Editing a nanobody against a Sporolactobacillaceae cytosolic protein

The target is a cytosolic protein from Sporolactobacillaceae, possibly just one domain of it: MGMMSKLSAFFNSHVETSERNEDETLRTHYYKTTKDKLMDGIQSLIASEERFSLLDASKERGEISVNVVRGKKGFLVITVVNVRPFKTSVDISFTVEKGMNLGYGQKMIRQFYQRLDKEYTFVGVGINEQ

The starting nanobody, numbered sequentially along its chain, is: QVQLVESGGGLVQAEGSLRLSCLVSGDVLIFFPLGWYRQAPGKQREFVARIGPLGSTFYADSVRGRFTISKDNSKKTLYLQMGSLQPEDTAVYYCRLLSPDGYWGQGTQVTVSS

Computed backbone of the complex, before any changes:
């Protein structure tokens, strides 16, 4: 079984945000706030939805790990990076536990960003580094 | 079971370079994010860099522009190219697989002398 076959199968089961994502709605979001405040808000968002079960959160590592336990079950990783004073990025990675993503992860990420955009001052999407 | 083994640490002069490697047992590099973390004496373990299964990269502000994370799926290896090293980069560096079970390597010491 070649690497191309494994990449094709994985692509159907994984979705991630990125600075230069071909899907503009999956480009990294930036907010005018601190890492700590964003992580607190993200944890509150996770706690507010029955489909999410928090596994771990670390402000030092800027990461939140979540099991998705209803709908398309899977594993969600949220990365929060303070890139300069009051400019903080949020990146989201989702892998389905079984089967294919079939757009579920993309929709979930967009909904997640929509909620963050309402709570925090949105200052842009993924932009080329300096 | 997944195992992560770091290598490439050592003693280096300020402004120097090092390349860290992390050999990952198992066929997992294409499914989960991988990252580098570090722990300096008296501090908590902190984020350095992360690479997603599709190659997206993220960096801590303190290392952006100086460090480059990469991976080679065929060699099952994660890399951290560290340049312009400063004494404050001195730490034990760990690789981590961000999966439900969560795996850490044993760490490799990087010491940057002035």
């Amino acid at each position: 079984m070649g690497m191309m076959s494994k990449l094709s199968a994985f692509f159907n089961s994984h979705v991630e945000t990125s600075e230069r994502n071909e899907d503009e709605t999956l480009r990294t979001h930036y907010y005018k706030t601190t890492k700590d405040k964003l992580m607190d808000g993200i944890q509150s968002l996770i706690a507010s939805e029955e489909r999410f079960s928090l596994l771990d959160a670390s402000k030092e590592r800027g990461e939140i790990s979540v099991n998705v336990v209803r709908g398309k079950k899977g594993f969600l990783v949220i990365t929060v990076v303070n890139v300069r004073p009051f400019k903080t990025s949020v990146d989201i990675s989702f892998t389905v536990e079984k089967g294919m993503n079939l757009g579920y992860g993309q929709k979930m990420i967009r909904q997640f960003y929509q909620r963050l955009d309402k709570e925090y001052t949105f200052v842009g999407v993924g932009i080329n580094e300096q | 079971q997944v195992q992560l083994v770091e290598s490439g640490g050592g003693l280096v002069q300020a402004e120097g370079s090092l390349r860290l490697s992390c050999l990952v047992s198992g066929d997992v590099l294409i499914f989960f994010p991988l990252g580098w973390y570090r722990q300096a004496p008296g501090k908590q373990r902190e984020f350095v860099a992360r690479i997603g299964p599709l190659g997206s990269t993220f960096y801590a502000d303190s290392v952006r522009g100086r460090f480059t994370i990469s991976k080679d799926n065929s060699k099952k290896t994660l890399y951290l190219q560290m340049g312009s090293l400063q004494p404050e980069d001195t730490a034990v560096y760990y690789c981590r697989l961000l999966s439900p079970d969560g795996y850490w390597g044993q760490g490799t010491q990087v010491t940057v002398s002035s």

All structures and binding effects here are computed, and would need experiments to confirm them.

The first trial puts arginine in place of Gly52 in the binder's CDR2 and serine in place of Gly102 in CDR3. Gly52 only grazes the target's Glu16, and Gly102 makes no lasting contact. As for this pair, the binder ends up binding worse in the prediction. Arg52 forms salt bridges with the target's Glu16 and Asp91 and hydrogen bonds to Thr17 and the Ile92 backbone, while Ser102 finds no partner. The binder's Ser56, however, loses its backbone hydrogen bond to Glu16 and its contact with Ser18, so the new bonds may come at the neighbors' expense.

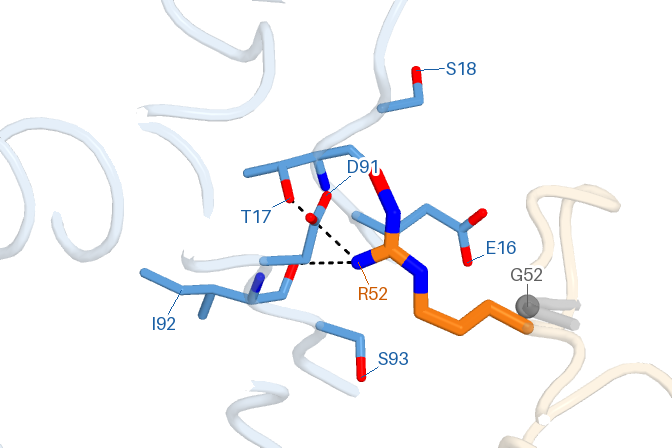
Arginine in place of Gly52 near the target's Glu16, Thr17 and Asp91, with the old side chain gray, the new one orange and target residues blue. Dashes in these pictures mark polar contacts in a single prediction; the text follows the consensus of the predictions, so the two can differ.

The next trial returns to the starting design and tries arginine in place of Gly52 alone, at that same light contact with Glu16. Here's the takeaway: predicted binding deteriorates. Arg52 again pairs with Asp91, and Ser56 suffers the same losses. The binder's Phe58, which also lies against Asp91 in the starting design, picks up the target's Thr79. The charge suits this acidic patch, but there may be too little room for the side chain.

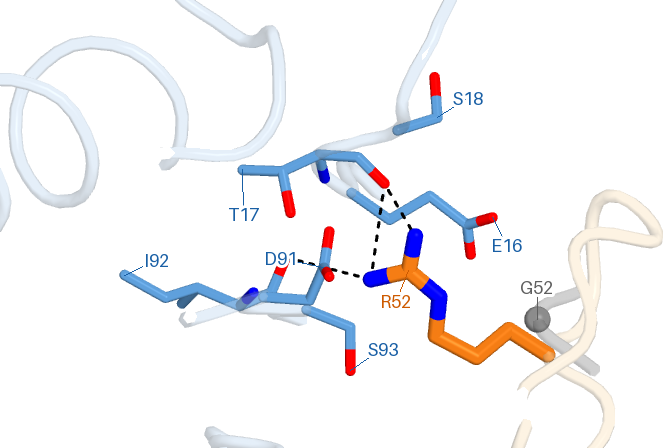
Arginine in place of Gly52, with the target's Glu16, Thr17, Asp91 and Ile92.

Now come lysine in place of Leu54 in CDR2 and valine in place of Pro100 in CDR3. Leu54 rests against the target's Phe11, His14 and Glu16, bonding to Glu16 through its backbone, and Pro100 sits on the target's Phe75. With the best design so far as the baseline, the pair leaves predicted affinity about level. The nanobody docks differently, though, with Lys54 by the target's Arg61 and Val77, and Val100 by Asn67, Val69 and Lys73. That says little about either edit in the original pose, and neither is kept.

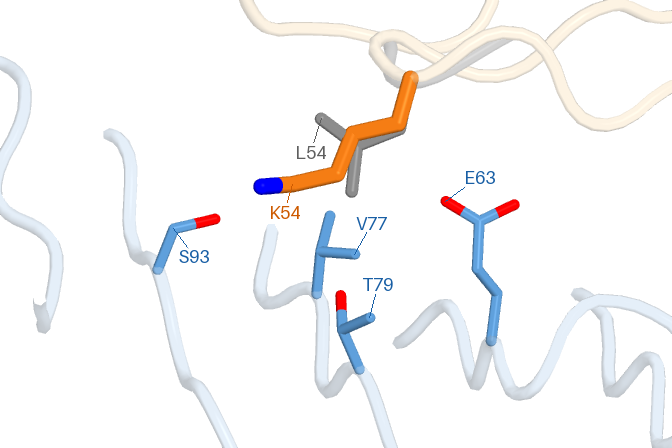
Lysine in place of Leu54, with the old binder laid onto the new pose near the target's Glu63, Val77 and Thr79.

Serine in place of Gly102 is then tried by itself, at a position with no stable target contact. If it is introduced, binding is expected to stay about the same. The serine makes no lasting contact either, which probably explains the indifference, and the starting design stands.

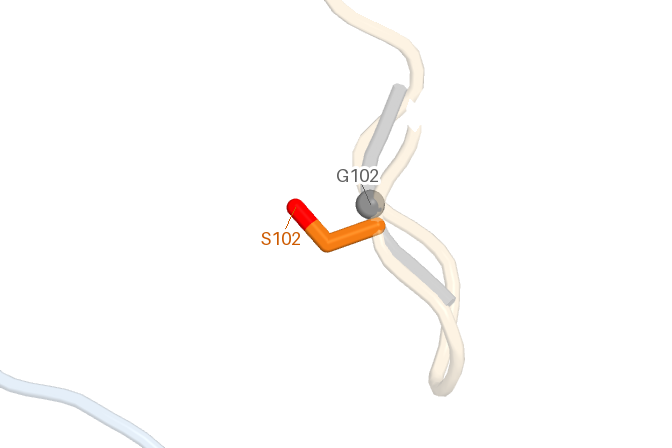
Serine in place of Gly102, with no target residue close enough to draw.

The following trial combines arginine in place of Gly52 with threonine in place of Phe58, both in CDR2. The glycine brushes Glu16, and the phenylalanine lies against Asp91. As for this combination, the binder ends up with far better predicted binding. Arg52 lies along Glu16, forms a salt bridge with Asp91 and bonds to the Thr17 backbone, while Thr58 settles against the target's Val81. Since arginine alone is unfavorable, the threonine makes the difference, plausibly by clearing a bulky ring away from Asp91. Threonine is never tested alone, so its value without the arginine is unknown. Both edits are carried forward.

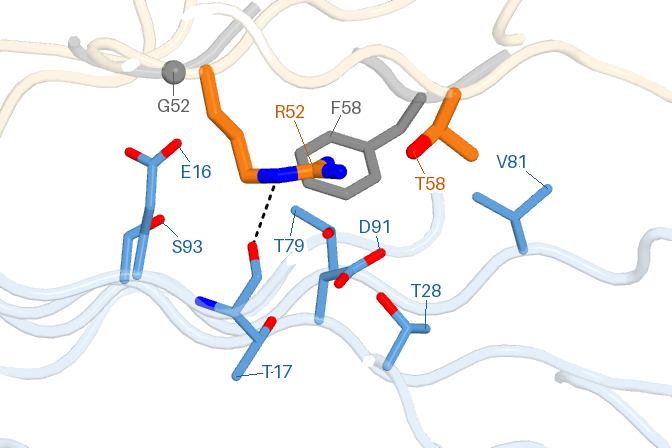
Arginine in place of Gly52 and threonine in place of Phe58, with the target's Glu16, Thr17, Val81 and Asp91.

On that design, glutamine goes in place of Ser99, a CDR3 residue at the very edge of the target's Phe75. Here's the takeaway: modelled binding deteriorates sharply. No reliable docking emerges, so contacts cannot explain it, but the longer side chain may not fit this part of the loop.

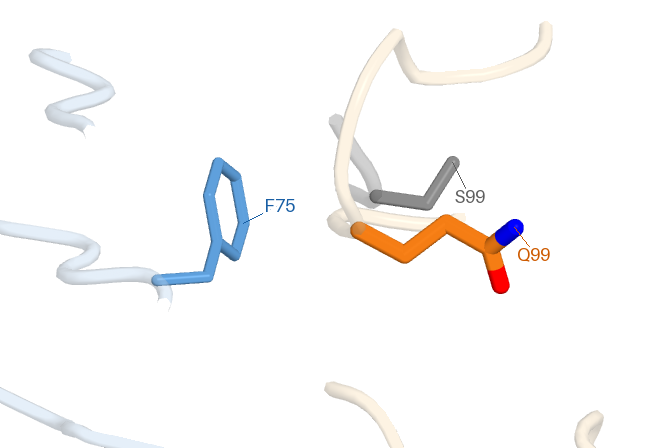
Glutamine in place of Ser99, with the target's Phe75.

Next is glycine in place of Pro100, whose ring lies against Phe75. Relative to the best design so far, this greatly lowers predicted affinity, and the binder's position becomes uncertain. Glycine removes a nonpolar surface and frees a backbone that proline restrains, and either could matter.

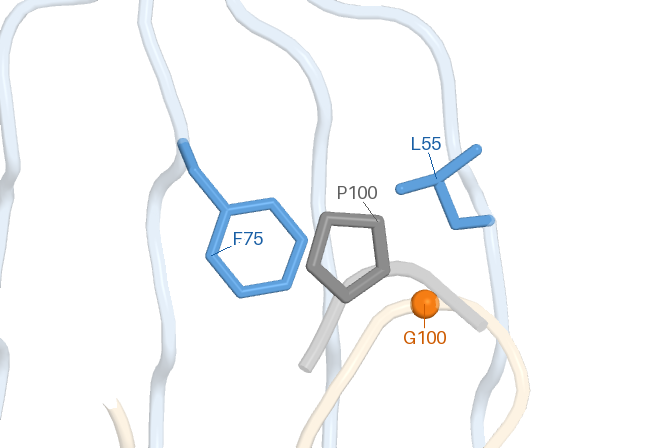
Glycine in place of Pro100, with the target's Leu55 and Phe75.

Another trial puts phenylalanine in place of Pro100, at the same contact with Phe75. If this edit is introduced, binding is predicted to weaken greatly. Phe100 keeps Phe75 and also reaches the target's Leu55, so the contacts alone don't explain the drop. Proline's compact shape, or its hold on the loop, probably counts for more than added hydrophobic surface.

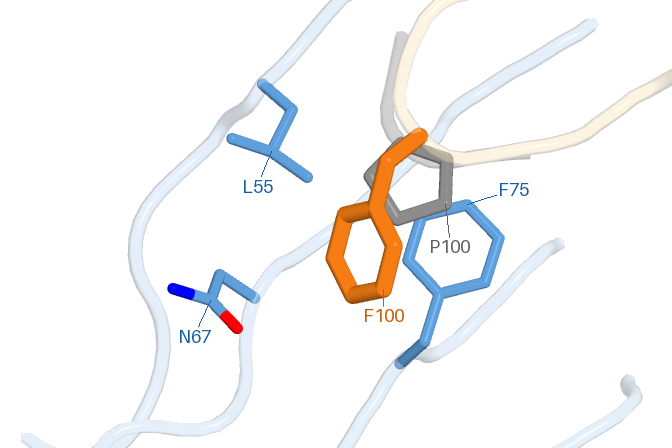
Phenylalanine in place of Pro100, with the target's Leu55, Asn67 and Phe75.

Then aspartate in place of Leu54 is paired with methionine in place of Pro100. The leucine touches Phe11, His14 and Glu16, and the proline touches Phe75. As for these edits, the binder ends up binding far worse in the prediction, with no dependable pose. Aspartate could repel the target's Glu16 and methionine gives up the proline ring, but their effects cannot be separated.

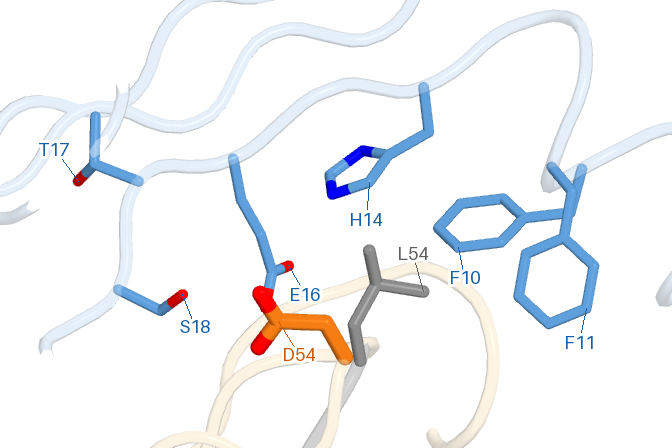
Aspartate in place of Leu54, with the variant laid onto the earlier pose near the target's Phe11, His14 and Glu16.

The next pair is tyrosine in place of Phe31 in CDR1 and isoleucine in place of Pro100. The old residues contact the target's Phe10 and Phe75, respectively. Here's the takeaway: computed binding falls steeply. The complex has no convincing arrangement. Losing the proline might be enough to do this, so the trial gives no separate verdict on tyrosine.

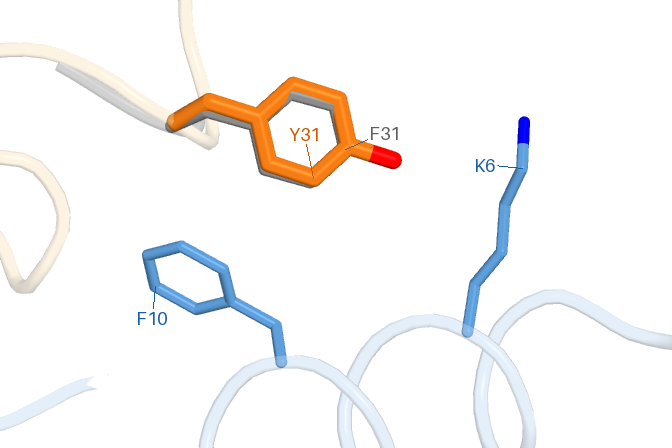
Tyrosine in place of Phe31, with the target's Lys6 and Phe10.

Back in CDR2, arginine goes in place of Pro53, which nestles against the target's Phe10 and His14. Against the best design so far, this lowers predicted affinity a great deal. Arg53 keeps His14 and makes a backbone hydrogen bond to Glu16, but Phe10 is lost, as is a salt bridge from the binder's Asp27 to the target's Lys6. A long, charged side chain seems a poor substitute for a small, rigid ring beside these aromatic residues.

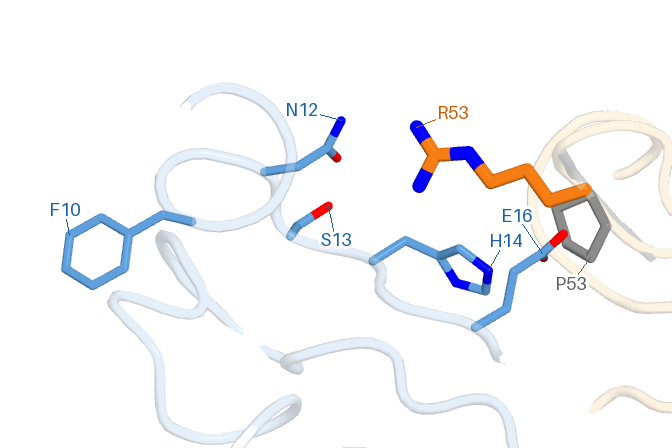
Arginine in place of Pro53, with the target's Phe10, His14 and Glu16.

Further along that loop comes asparagine in place of Thr57, which only skims the target's Gln130. If it is introduced, binding is expected to remain much as it is. Asn57 holds no stable contact, suggesting a peripheral position where a modest polar swap matters little. The edit is not kept.

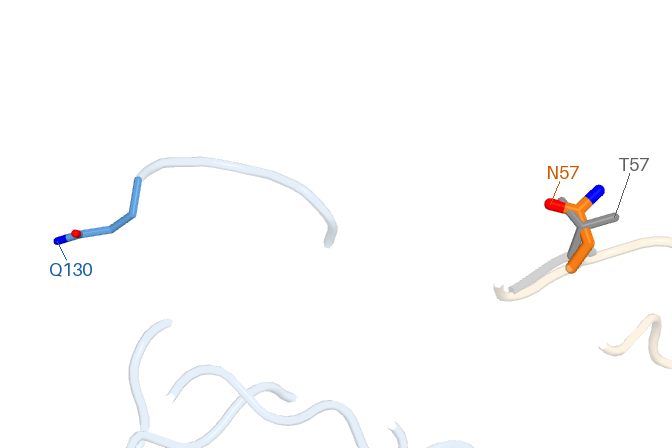
Asparagine in place of Thr57, with the target's Gln130.

The following trial has arginine in place of Ser56 and valine in place of Ser99. Ser56 hydrogen bonds to Glu16, and Ser99 just reaches Phe75. As for this pair, the binder ends up with far weaker predicted binding and cannot be placed reliably. Arginine might crowd the space already serving Arg52, or branched valine might strain CDR3; either edit could be responsible.

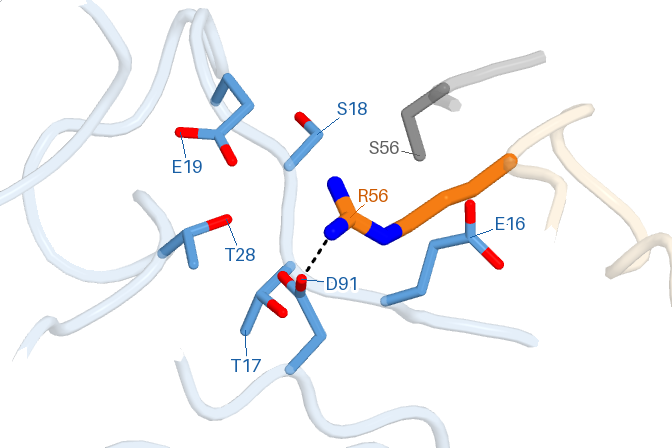
Arginine in place of Ser56, with the target's Glu16, Thr17, Ser18 and Asp91.

In CDR1, isoleucine goes in place of Phe32, another residue that leans on Phe75. Here's the takeaway: predicted binding deteriorates markedly. Ile32 has no lasting contact with the target. It is still hydrophobic, so what is missing is probably the reach and flat face of the aromatic ring.

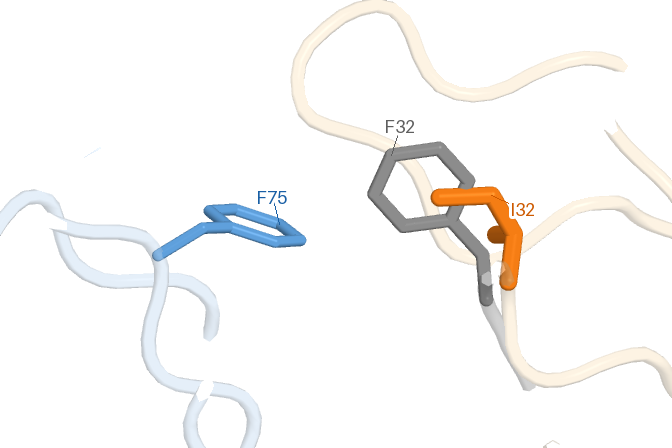
Isoleucine in place of Phe32, with the target's Phe75.

Leucine in place of Pro100 tries an aliphatic side chain at the proline's contact with Phe75. With the best design so far as the baseline, it sharply lowers computed affinity, and no trustworthy pose is found. Smaller, aromatic and aliphatic replacements all fare badly in this design, which points to proline's particular geometry.

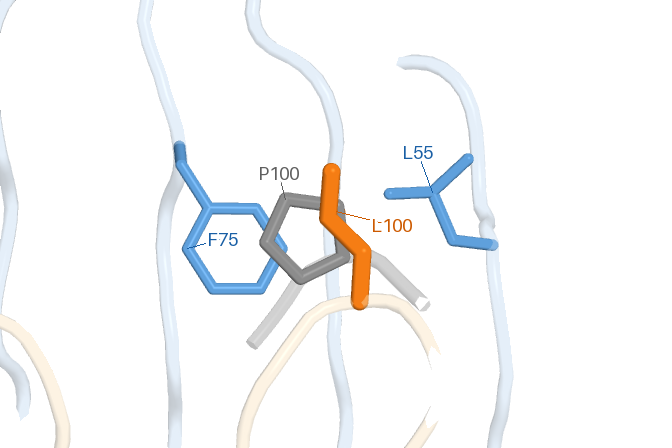
Leucine in place of Pro100, with the target's Leu55 and Phe75.

Next comes glycine in place of Leu54, whose side chain meets Phe11, His14 and Glu16. If this edit is introduced, binding is predicted to improve. Gly54 gives up that packing but keeps the backbone hydrogen bond to Glu16. The binder's Ser56 gains hydrogen bonds involving its own backbone and Glu16, and to the Thr17 backbone, while Phe31 trades its Phe10 contact for a backbone bond to the target's Thr95. Glycine probably lets CDR2 settle into a better hydrogen-bonding shape, and it is carried forward.

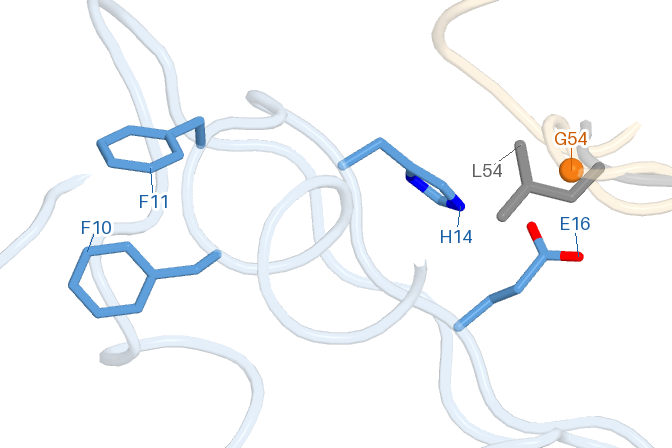
Glycine in place of Leu54, with the target's Phe11, His14 and Glu16.

On this updated design, lysine goes in place of Leu98, a CDR3 residue lying against the target's Glu63 and Val77. As for the lysine, the binder ends up binding far worse in the prediction, without a well-defined pose. Glu63 might look like an inviting partner, but the binder's Arg50 and Arg96 already pair with it. Another positive charge may be surplus, and costs a nonpolar partner for Val77.

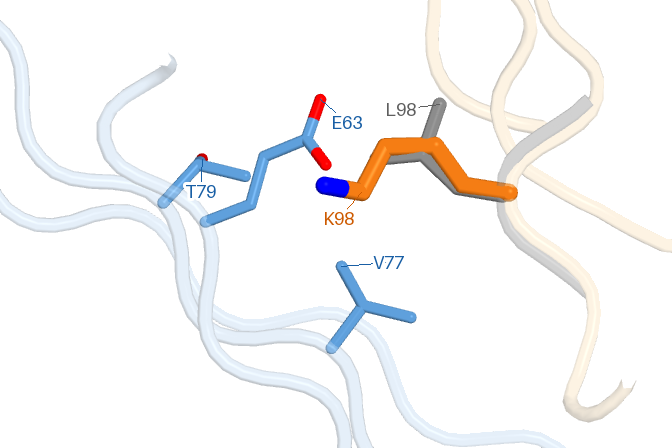
Lysine in place of Leu98, with the variant laid onto the earlier pose near the target's Glu63, Val77 and Thr79.

The best design overall carries Arg52, Gly54 and Thr58, and is predicted to bind far better than the start, with a confidently modelled interface: QVQLVESGGGLVQAEGSLRLSCLVSGDVLIFFPLGWYRQAPGKQREFVARIRPGGSTTYADSVRGRFTISKDNSKKTLYLQMGSLQPEDTAVYYCRLLSPDGYWGQGTQVTVSS

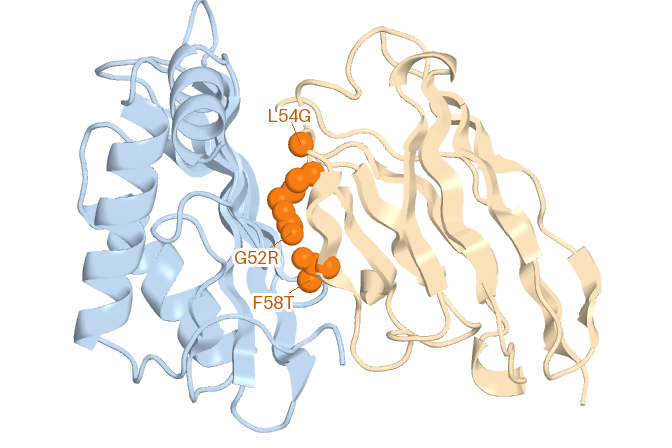
The whole final complex, with the target pale blue, the binder pale orange and the side chains that differ from the start as orange spheres.

What the predictions favor against this target is a CDR2 fitted closely to its acidic Glu16 and Asp91. The binder's Arg52 supplies the salt bridge to Asp91, helping when position 58 is a small threonine, which touches Val81 and also bonds to Asp91. Gly54 and Ser56 hydrogen bond to Glu16, and compact Pro53 sits against His14.

Around the target's Phe75 and Val77, the predictions favor aromatic Phe32, rigid Pro100, nonpolar Leu98 and small Ser99. The binder's Arg50 and Arg96 pair with Glu63, and its framework Tyr37 and Trp104 lie against Arg61, though no trial edits those residues. Binder positions 57 and 102 appear indifferent to the mild swaps tried.

The predictions argue against replacing either proline, removing the ring at 32, lengthening the side chain at 99, keeping bulky Phe58 alongside Arg52, and adding positive charge at 53 or 98 simply because an acid is nearby.